Side-chain changes in a minibinder for ribosomal protein L14

The surface that the binder covered on 50S ribosomal protein L14 from Chlorophyta had two parts: an extended loop with backbone groups available for hydrogen bonding, and a neighbouring helical region bearing both nonpolar and charged side chains. The binder was a miniprotein of 82 residues. All structures and binding outcomes described here were computed, not measured.

Target sequence: MIIDGTRLVVTDNSGAKEVECIKTRGRFASIGDVITCSVKKAIKGKVSQGQVVKAVVVETKKEVQRKDGSVIKFDKNACVLVNQKGLPIGTRVLGFVTHELRARQMMKVLSLAARVF

Starting binder sequence: MYWVAYGLDFPTGKEVLTVGRTAEEADRKYVEEAVRYVNENSDYNLKTMEELEAVQAEPDAKFNFLMNDPGPVNAEELALLQ

Structure prediction before any mutation:
Amino acid sequence: MIIDGTRLVVTDNSGAKEVECIKTRGRFASIGDVITCSVKKAIKGKVSQGQVVKAVVVETKKEVQRKDGSVIKFDKNACVLVNQKGLPIGTRVLGFVTHELRARQMMKVLSLAARVF
Amino acid sequence: MYWVAYGLDFPTGKEVLTVGRTAEEADRKYVEEAVRYVNENSDYNLKTMEELEAVQAEPDAKFNFLMNDPGPVNAEELALLQ
Repeated sequence: MIIDGTRLVVTDNSGAKEVECIKTRGRFASIGDVITCSVKKAIKGKVSQGQVVKAVVVETKKEVQRKDGSVIKFDKNACVLVNQKGLPIGTRVLGFVTHELRARQMMKVLSLAARVF
Repeated sequence: MYWVAYGLDFPTGKEVLTVGRTAEEADRKYVEEAVRYVNENSDYNLKTMEELEAVQAEPDAKFNFLMNDPGPVNAEELALLQ
């Protein structure tokens, strides 16, 4: 669940490394939703720190309750930056998306989000 | 152990999946296939990833490939992809 103030890791090579959600379309955003963000951490690339960008949520933190009642969080909140046409700004997705099946699922999410634009 | 590179051209829906003995080999094969696809479907004559990236950066680009970094697969997983 992504709301205003949520920090997300950028998983592409657009130049942004971390963004903060500043606007969702509804009360919250989940996987496949487009959000408006500000860039909080960036390196040299196509975007700069402080820039306002559109992004598609590709992962959200998951909580799993263990048998002993403890809760474990898996994964990070992650997004891919998109332009005003809803197309990826970067050319590569980095990090934990290494299995082909997960890669296909992520690409499908991005493709469906682009159709909303 | 094998390495798989997977990507998609968003405007056309063209998928590219390549396999190599190393991540570099899978990456190189992916770039070759993506470049070939662009050359076959345009007047471009691209050779390198840098040229492909430049084409995709144009304001009204007709191609927009995005790929995952190559990832390892074992022989059983590879058979499922084919």

In the starting model, binder Met67 and Asp69 paired their backbone with that of target Thr91 and Val93 in the loop. Binder Tyr6, Phe10, Leu66 and Asn68 lay against the patch around target Pro88, Ala103 and Met107, while binder Glu15 and Asp27 formed salt bridges with target Arg104 and Arg92, respectively. Each step mutated the running best, initially the starting binder, and was judged against it.

Step 1. V31M lengthened a valine in the binder's first helix that only grazed target Arg92. Predicted affinity was essentially unchanged, and the mutation was not kept. Methionine made the same marginal contact, which suggested that the extra length found little to pack against. A salt bridge appeared between binder Asp69 and target Arg92 without evident benefit.

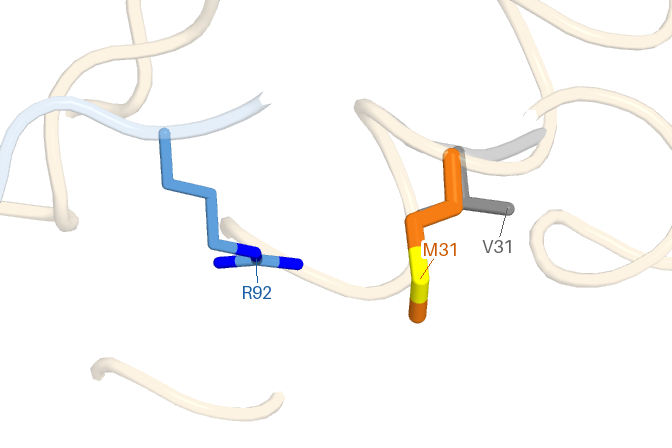
V31M beside target Arg92, with the old side chain in gray, the new one in orange and the target in blue. Only one of the repeated predictions is pictured each time, with dashes for its possible hydrogen bonds; only those that persist from model to model count as bonds in the text.

Step 2. E53P+L66H replaced a second-helix glutamate that hydrogen-bonded to target Thr91 and a third-strand leucine that rested on target Pro88, Thr91, Arg92, Val93 and Met107. Predicted affinity decreased sharply, and the pair was discarded. The variant could not be placed reliably on the target. Proline may have cost the hydrogen bond and strained the helix, and histidine may have been too polar for the leucine's site, but their effects could not be separated.

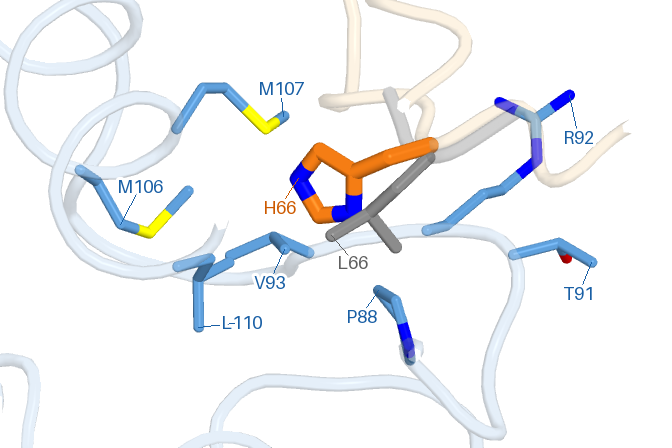
L66H overlaid on the earlier pose, among target Pro88, Thr91, Arg92, Val93 and Met107.

Step 3. D69M altered the loop residue just after the third strand, which shared backbone hydrogen bonding with target Val93 and lay against Leu94. The mutation was predicted to be very harmful, so aspartate stayed. No dependable binding geometry emerged. Since methionine has the same backbone groups, the side chain probably mattered: aspartate may have shaped the loop or complemented the positive charge of target Arg92.

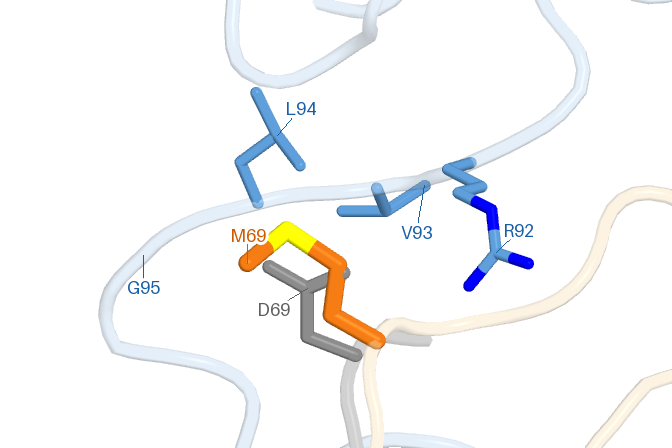
D69M overlaid on the earlier pose, beside target Arg92, Val93, Leu94 and Gly95.

Step 4. N68I exchanged a third-strand asparagine that touched target Val97 and Ala103. Predicted affinity increased, and the variant became the running best. Isoleucine kept both contacts and also reached target Val93 and Met107. Elsewhere, binder Leu8 met target Met107, and binder Asp69 formed a salt bridge with target Arg92. The likely reason was that a polar amide, which is costly to bury, gave way to a branched hydrocarbon suited both to a strand and to these nonpolar neighbours.

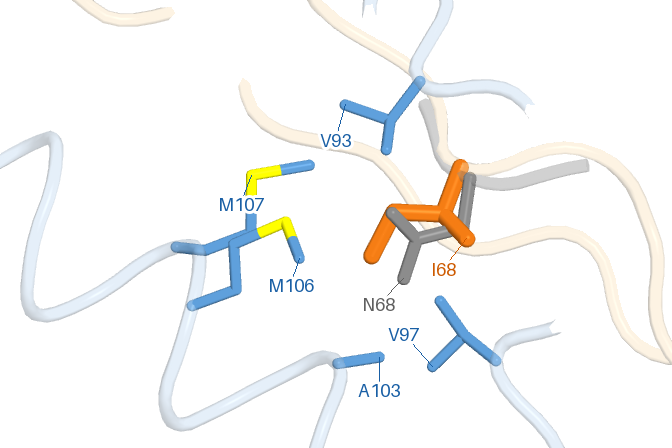
N68I among target Val93, Val97, Ala103, Met106 and Met107.

Step 5. Y6I removed a first-strand aromatic ring that lay across target Ala103, Arg104 and Met107. This was predicted to be helpful and was carried forward. Isoleucine only brushed those residues and target Glu100, while binder Ile68 gained contact with target Met106 and binder Leu8 drew back from target Met107. The smaller side chain may have let the neighbouring strand settle better against the helical region.

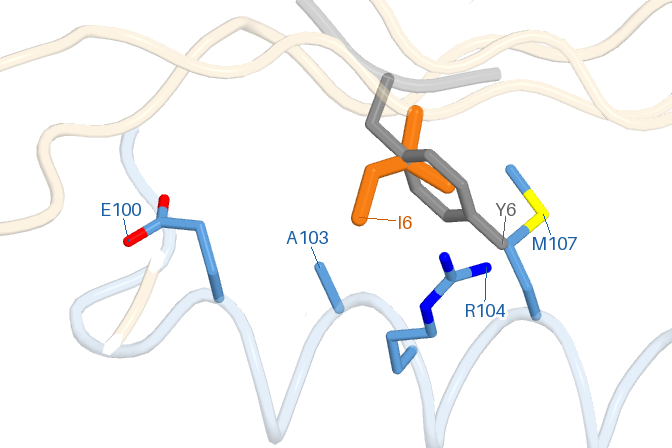
Y6I facing target Glu100, Ala103, Arg104 and Met107.

Step 6. L66P+M67I changed adjacent residues of the third strand. The leucine sat between target Pro88, Val93 and Met107, and the methionine leaned on target Arg92 while its backbone bonded to Thr91 and Val93. A large decrease in predicted affinity followed, and neither mutation was retained. The model gave no trustworthy placement. Proline lacks a backbone amide hydrogen and fits strands poorly, so it may have disrupted the pairing, although a contribution from isoleucine could not be excluded.

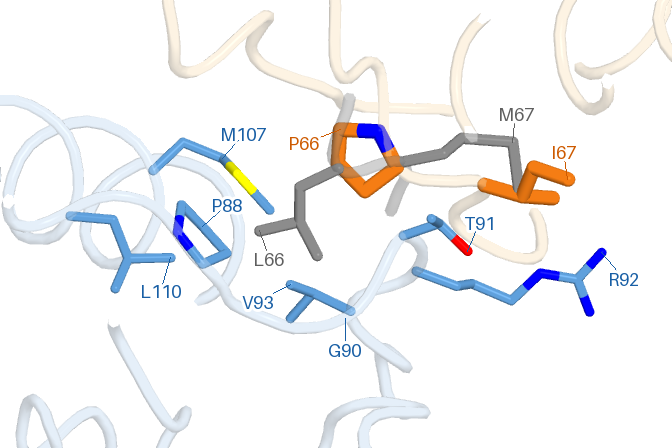
L66P+M67I with target Pro88, Thr91, Arg92, Val93 and Met107.

Step 7. P11I+P72I replaced two prolines, the first in a loop at the edge of target Leu87 and the second in the fourth strand against target Phe96. Together they increased predicted affinity, and both entered the running best. Binder Ile11 now rested on target Leu87, whereas Ile72 had no steady partner. The backbone of binder Gly71 bonded to target Glu100, binder Leu80 and Leu81 reached target Leu101, and binder Ile68 lost target Val97. Added nonpolar contact or a less constrained backbone could have been responsible, and neither mutation could be credited alone.

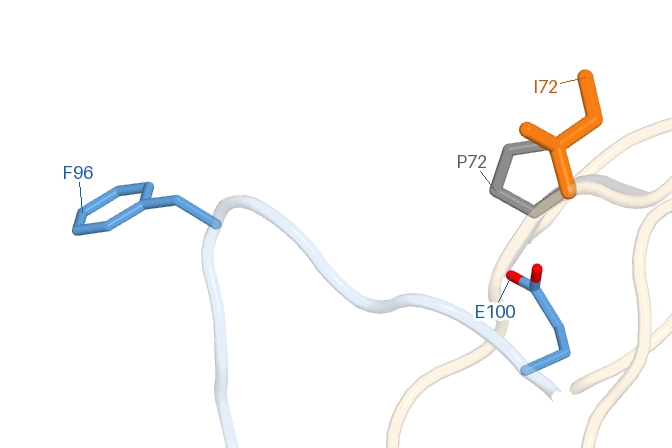
P72I near target Phe96 and Glu100.

Step 8. P59D put aspartate in place of a loop proline that, in the running best, lightly touched target Lys85. The change was predicted to be strongly harmful and was dropped. The binder's position became uncertain, so contacts offered no explanation. Perhaps the rigidity of proline mattered more to this loop than any attraction to the lysine.

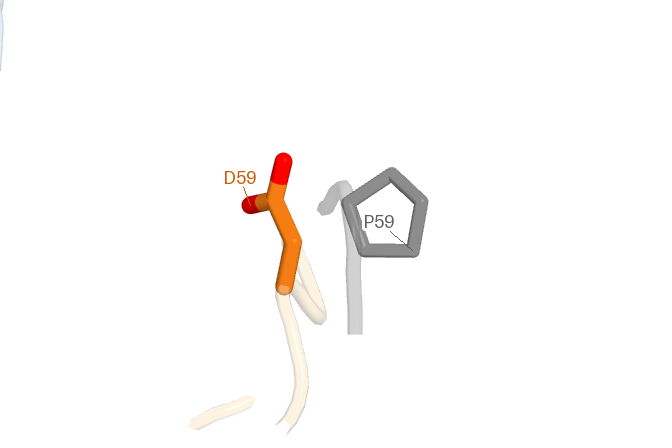
P59D overlaid on the earlier pose, with no target residue near enough to be drawn.

Step 9. L80E introduced a charge in the third helix, where leucine had lain against target Leu101. Predicted affinity increased, making this the new running best. Glutamate only skimmed Leu101, and no new contact accounted for the gain. A polar, helix-compatible side chain may simply have suited a partly exposed position at the rim.

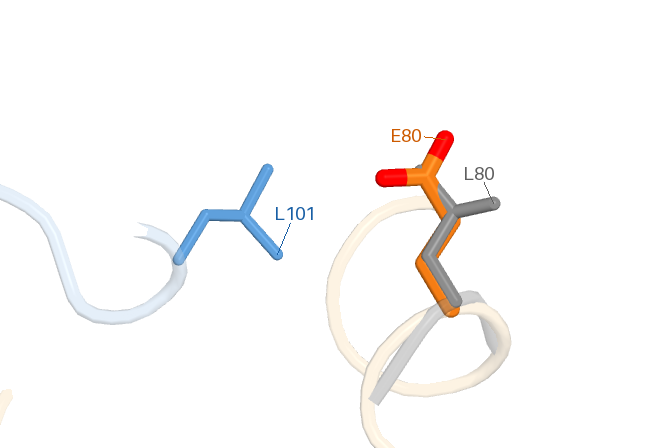
L80E beside target Leu101.

Step 10. E77L removed a charge from the same helix, at a glutamate in slight contact with target His99 and Leu101. Predicted affinity decreased steeply, and glutamate was kept. The binder shifted on the target, with the leucine against target Phe117. Binder Asn64 lost its packing with target Leu87 and its hydrogen bond to Pro88, and the salt bridge from binder Asp69 to target Arg92 disappeared. The new nonpolar group seemed to favor another placement at the expense of these interactions.

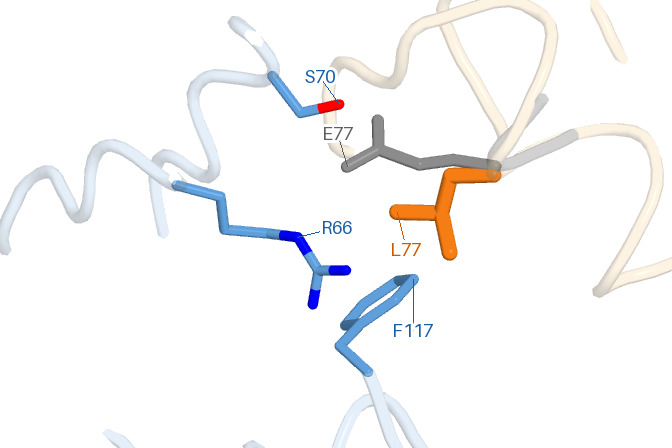
E77L with target Arg66, Ser70 and Phe117, the old binder overlaid on the new pose.

Step 11. Q56K changed a second-helix glutamine that just reached target Thr91. It was predicted to be very harmful and was not adopted. Lysine lay against Thr91 and hydrogen-bonded to the backbone of target Gly90, while binder Asn64 lost contact with target Leu87. These changes hardly explained so large an effect, though a positive charge may have been unwelcome near a target loop already carrying Lys85 and Arg92.

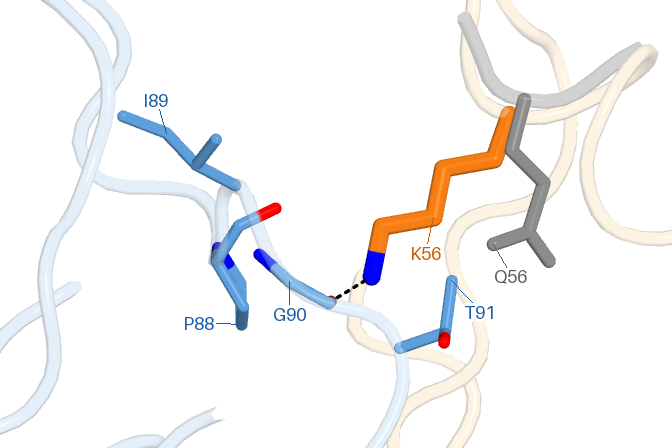
Q56K beside target Pro88, Ile89, Gly90 and Thr91.

Step 12. I6Y returned tyrosine to the position where isoleucine lightly touched target Glu100, Ala103, Arg104 and Met107. Predicted affinity decreased, so isoleucine remained. The ring pressed on target Arg104 and Met107, binder Leu66 regained target Met107, and binder Ile72 made a backbone hydrogen bond with target Val97. However, binder Ile68 lost target Val93. As in step 5, bulk at position 6 appeared to interfere with the seating of Ile68.

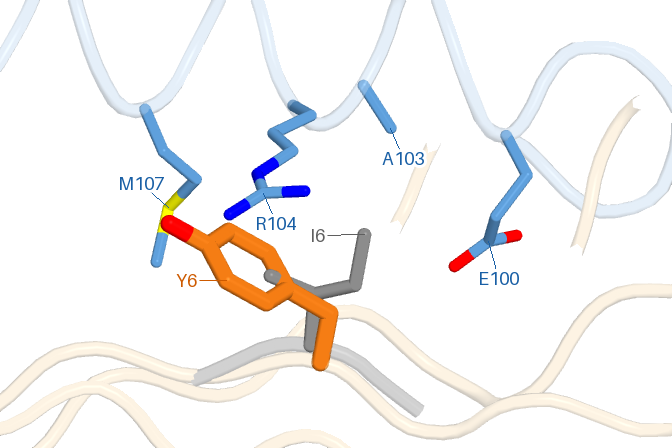
I6Y facing target Glu100, Ala103, Arg104 and Met107.

Step 13. E77S+E80S shortened two third-helix glutamates, both at the fringe of target Leu101 and the first also near His99. The pair was predicted to be harmful, and the running best stood. Neither serine held a steady target contact. Serine's lower helix propensity, or the loss of negative charge facing a basic target, could have explained the result, but the share of each position was unknown.

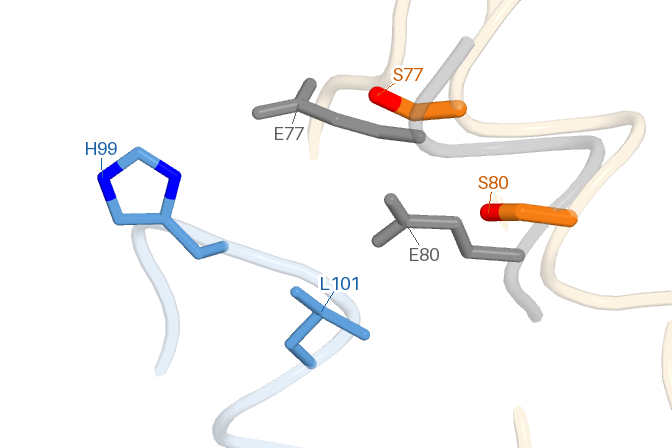
E77S+E80S near target His99 and Leu101.

Step 14. G7K added a long, charged side chain to a first-strand glycine that scarcely touched target Met107. Predicted affinity decreased greatly, and glycine was retained. No reliable complex was obtained. There was probably little room for lysine at this position, and little to offset its charge.

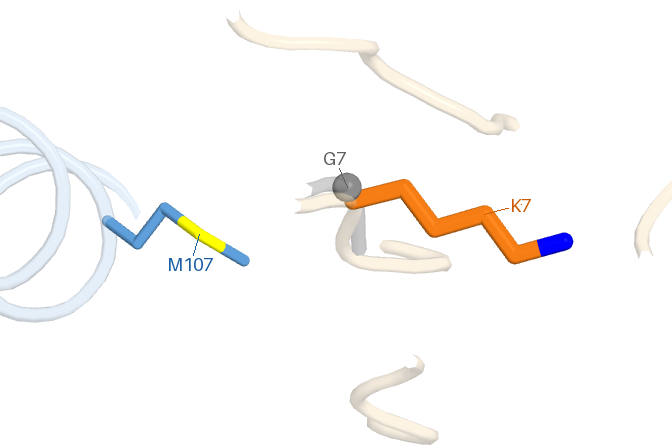
G7K beside target Met107.

Step 15. L8F+I68F placed aromatic rings at two strand positions. The leucine had grazed target Met107 and Ser111, and the isoleucine had nestled among target Val93, Ala103, Met106 and Met107. The combination was predicted to be severely harmful and was set aside. Binder Phe8 met target Met107 and binder Phe68 kept the isoleucine's partners, but binder Asn64 lost target Leu87 and binder Asp69 lost its salt bridge. One ring or both may have been too bulky for the neighbouring contacts to persist.

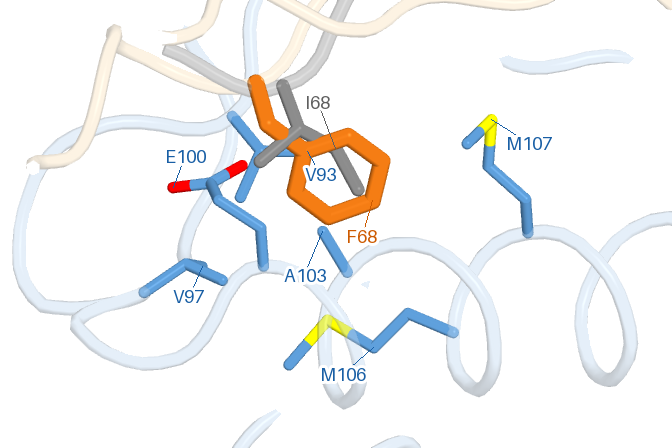
I68F among target Val93, Val97, Glu100, Ala103, Met106 and Met107.

Step 16. L81R replaced a third-helix leucine that lay on target Glu100 and Leu101 and hydrogen-bonded through its backbone to Arg104. The decrease in predicted affinity was large, and leucine stayed. Arginine formed a salt bridge with target Glu100, but it lost the Leu101 contact and the hydrogen bond, and it came close to the like charge of target Arg104. Those costs probably outweighed the new ion pair.

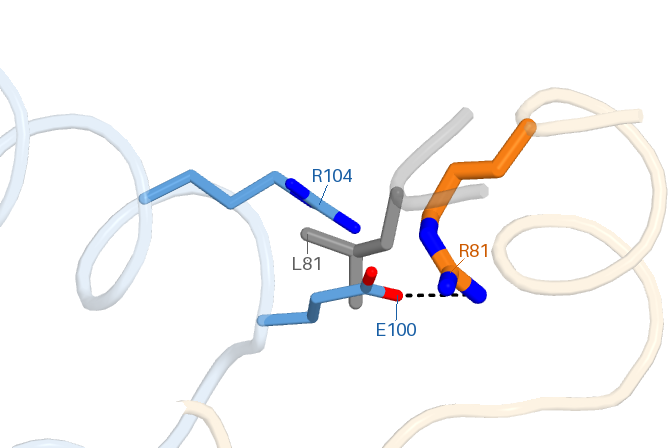
L81R with target Glu100 and Arg104, the old binder overlaid on the new pose.

The best design overall was the one from step 9, carrying Y6I+P11I+N68I+P72I+L80E. Its predicted affinity was far higher than that of the starting binder, and its interface was modelled with confidence.

Final binder sequence: MYWVAIGLDFITGKEVLTVGRTAEEADRKYVEEAVRYVNENSDYNLKTMEELEAVQAEPDAKFNFLMIDPGIVNAEELAELQ

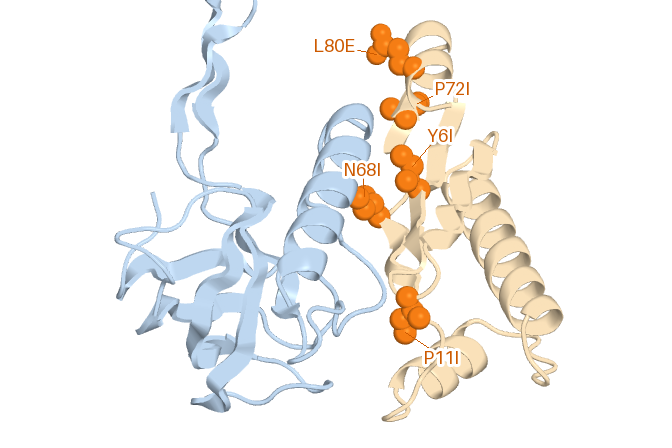
The whole final complex, with the target in pale blue, the binder in pale orange and side chains that differ from the start as orange spheres.

Against this target, the predictions favored a binder that paired the backbone of Met67 and Asp69 with target Thr91 and Val93, and covered the adjoining nonpolar patch with Leu66, Ile68 and Phe10. Isoleucine was preferred to asparagine at binder position 68 and to tyrosine at position 6. At the margins, binder Ile11 covered target Leu87, and binder Val73 and Leu81 lay on target Glu100, with Leu81 also reaching Leu101.

Around this centre, the predictions favored acidic and polar groups: binder Glu15 for target Arg104, Asp27 and Asp69 for target Arg92, Glu53 for target Thr91, Asn64 for the backbone of target Pro88, and glutamates at binder positions 77 and 80. They disfavored positive charge at binder positions 7, 56 and 81, aspartate at 59, methionine at 69 and leucine at 77, as well as the paired mutations that replaced Leu66 or put rings at 8 and 68. An added contact was no assurance of higher predicted affinity when it came at the cost of existing ones.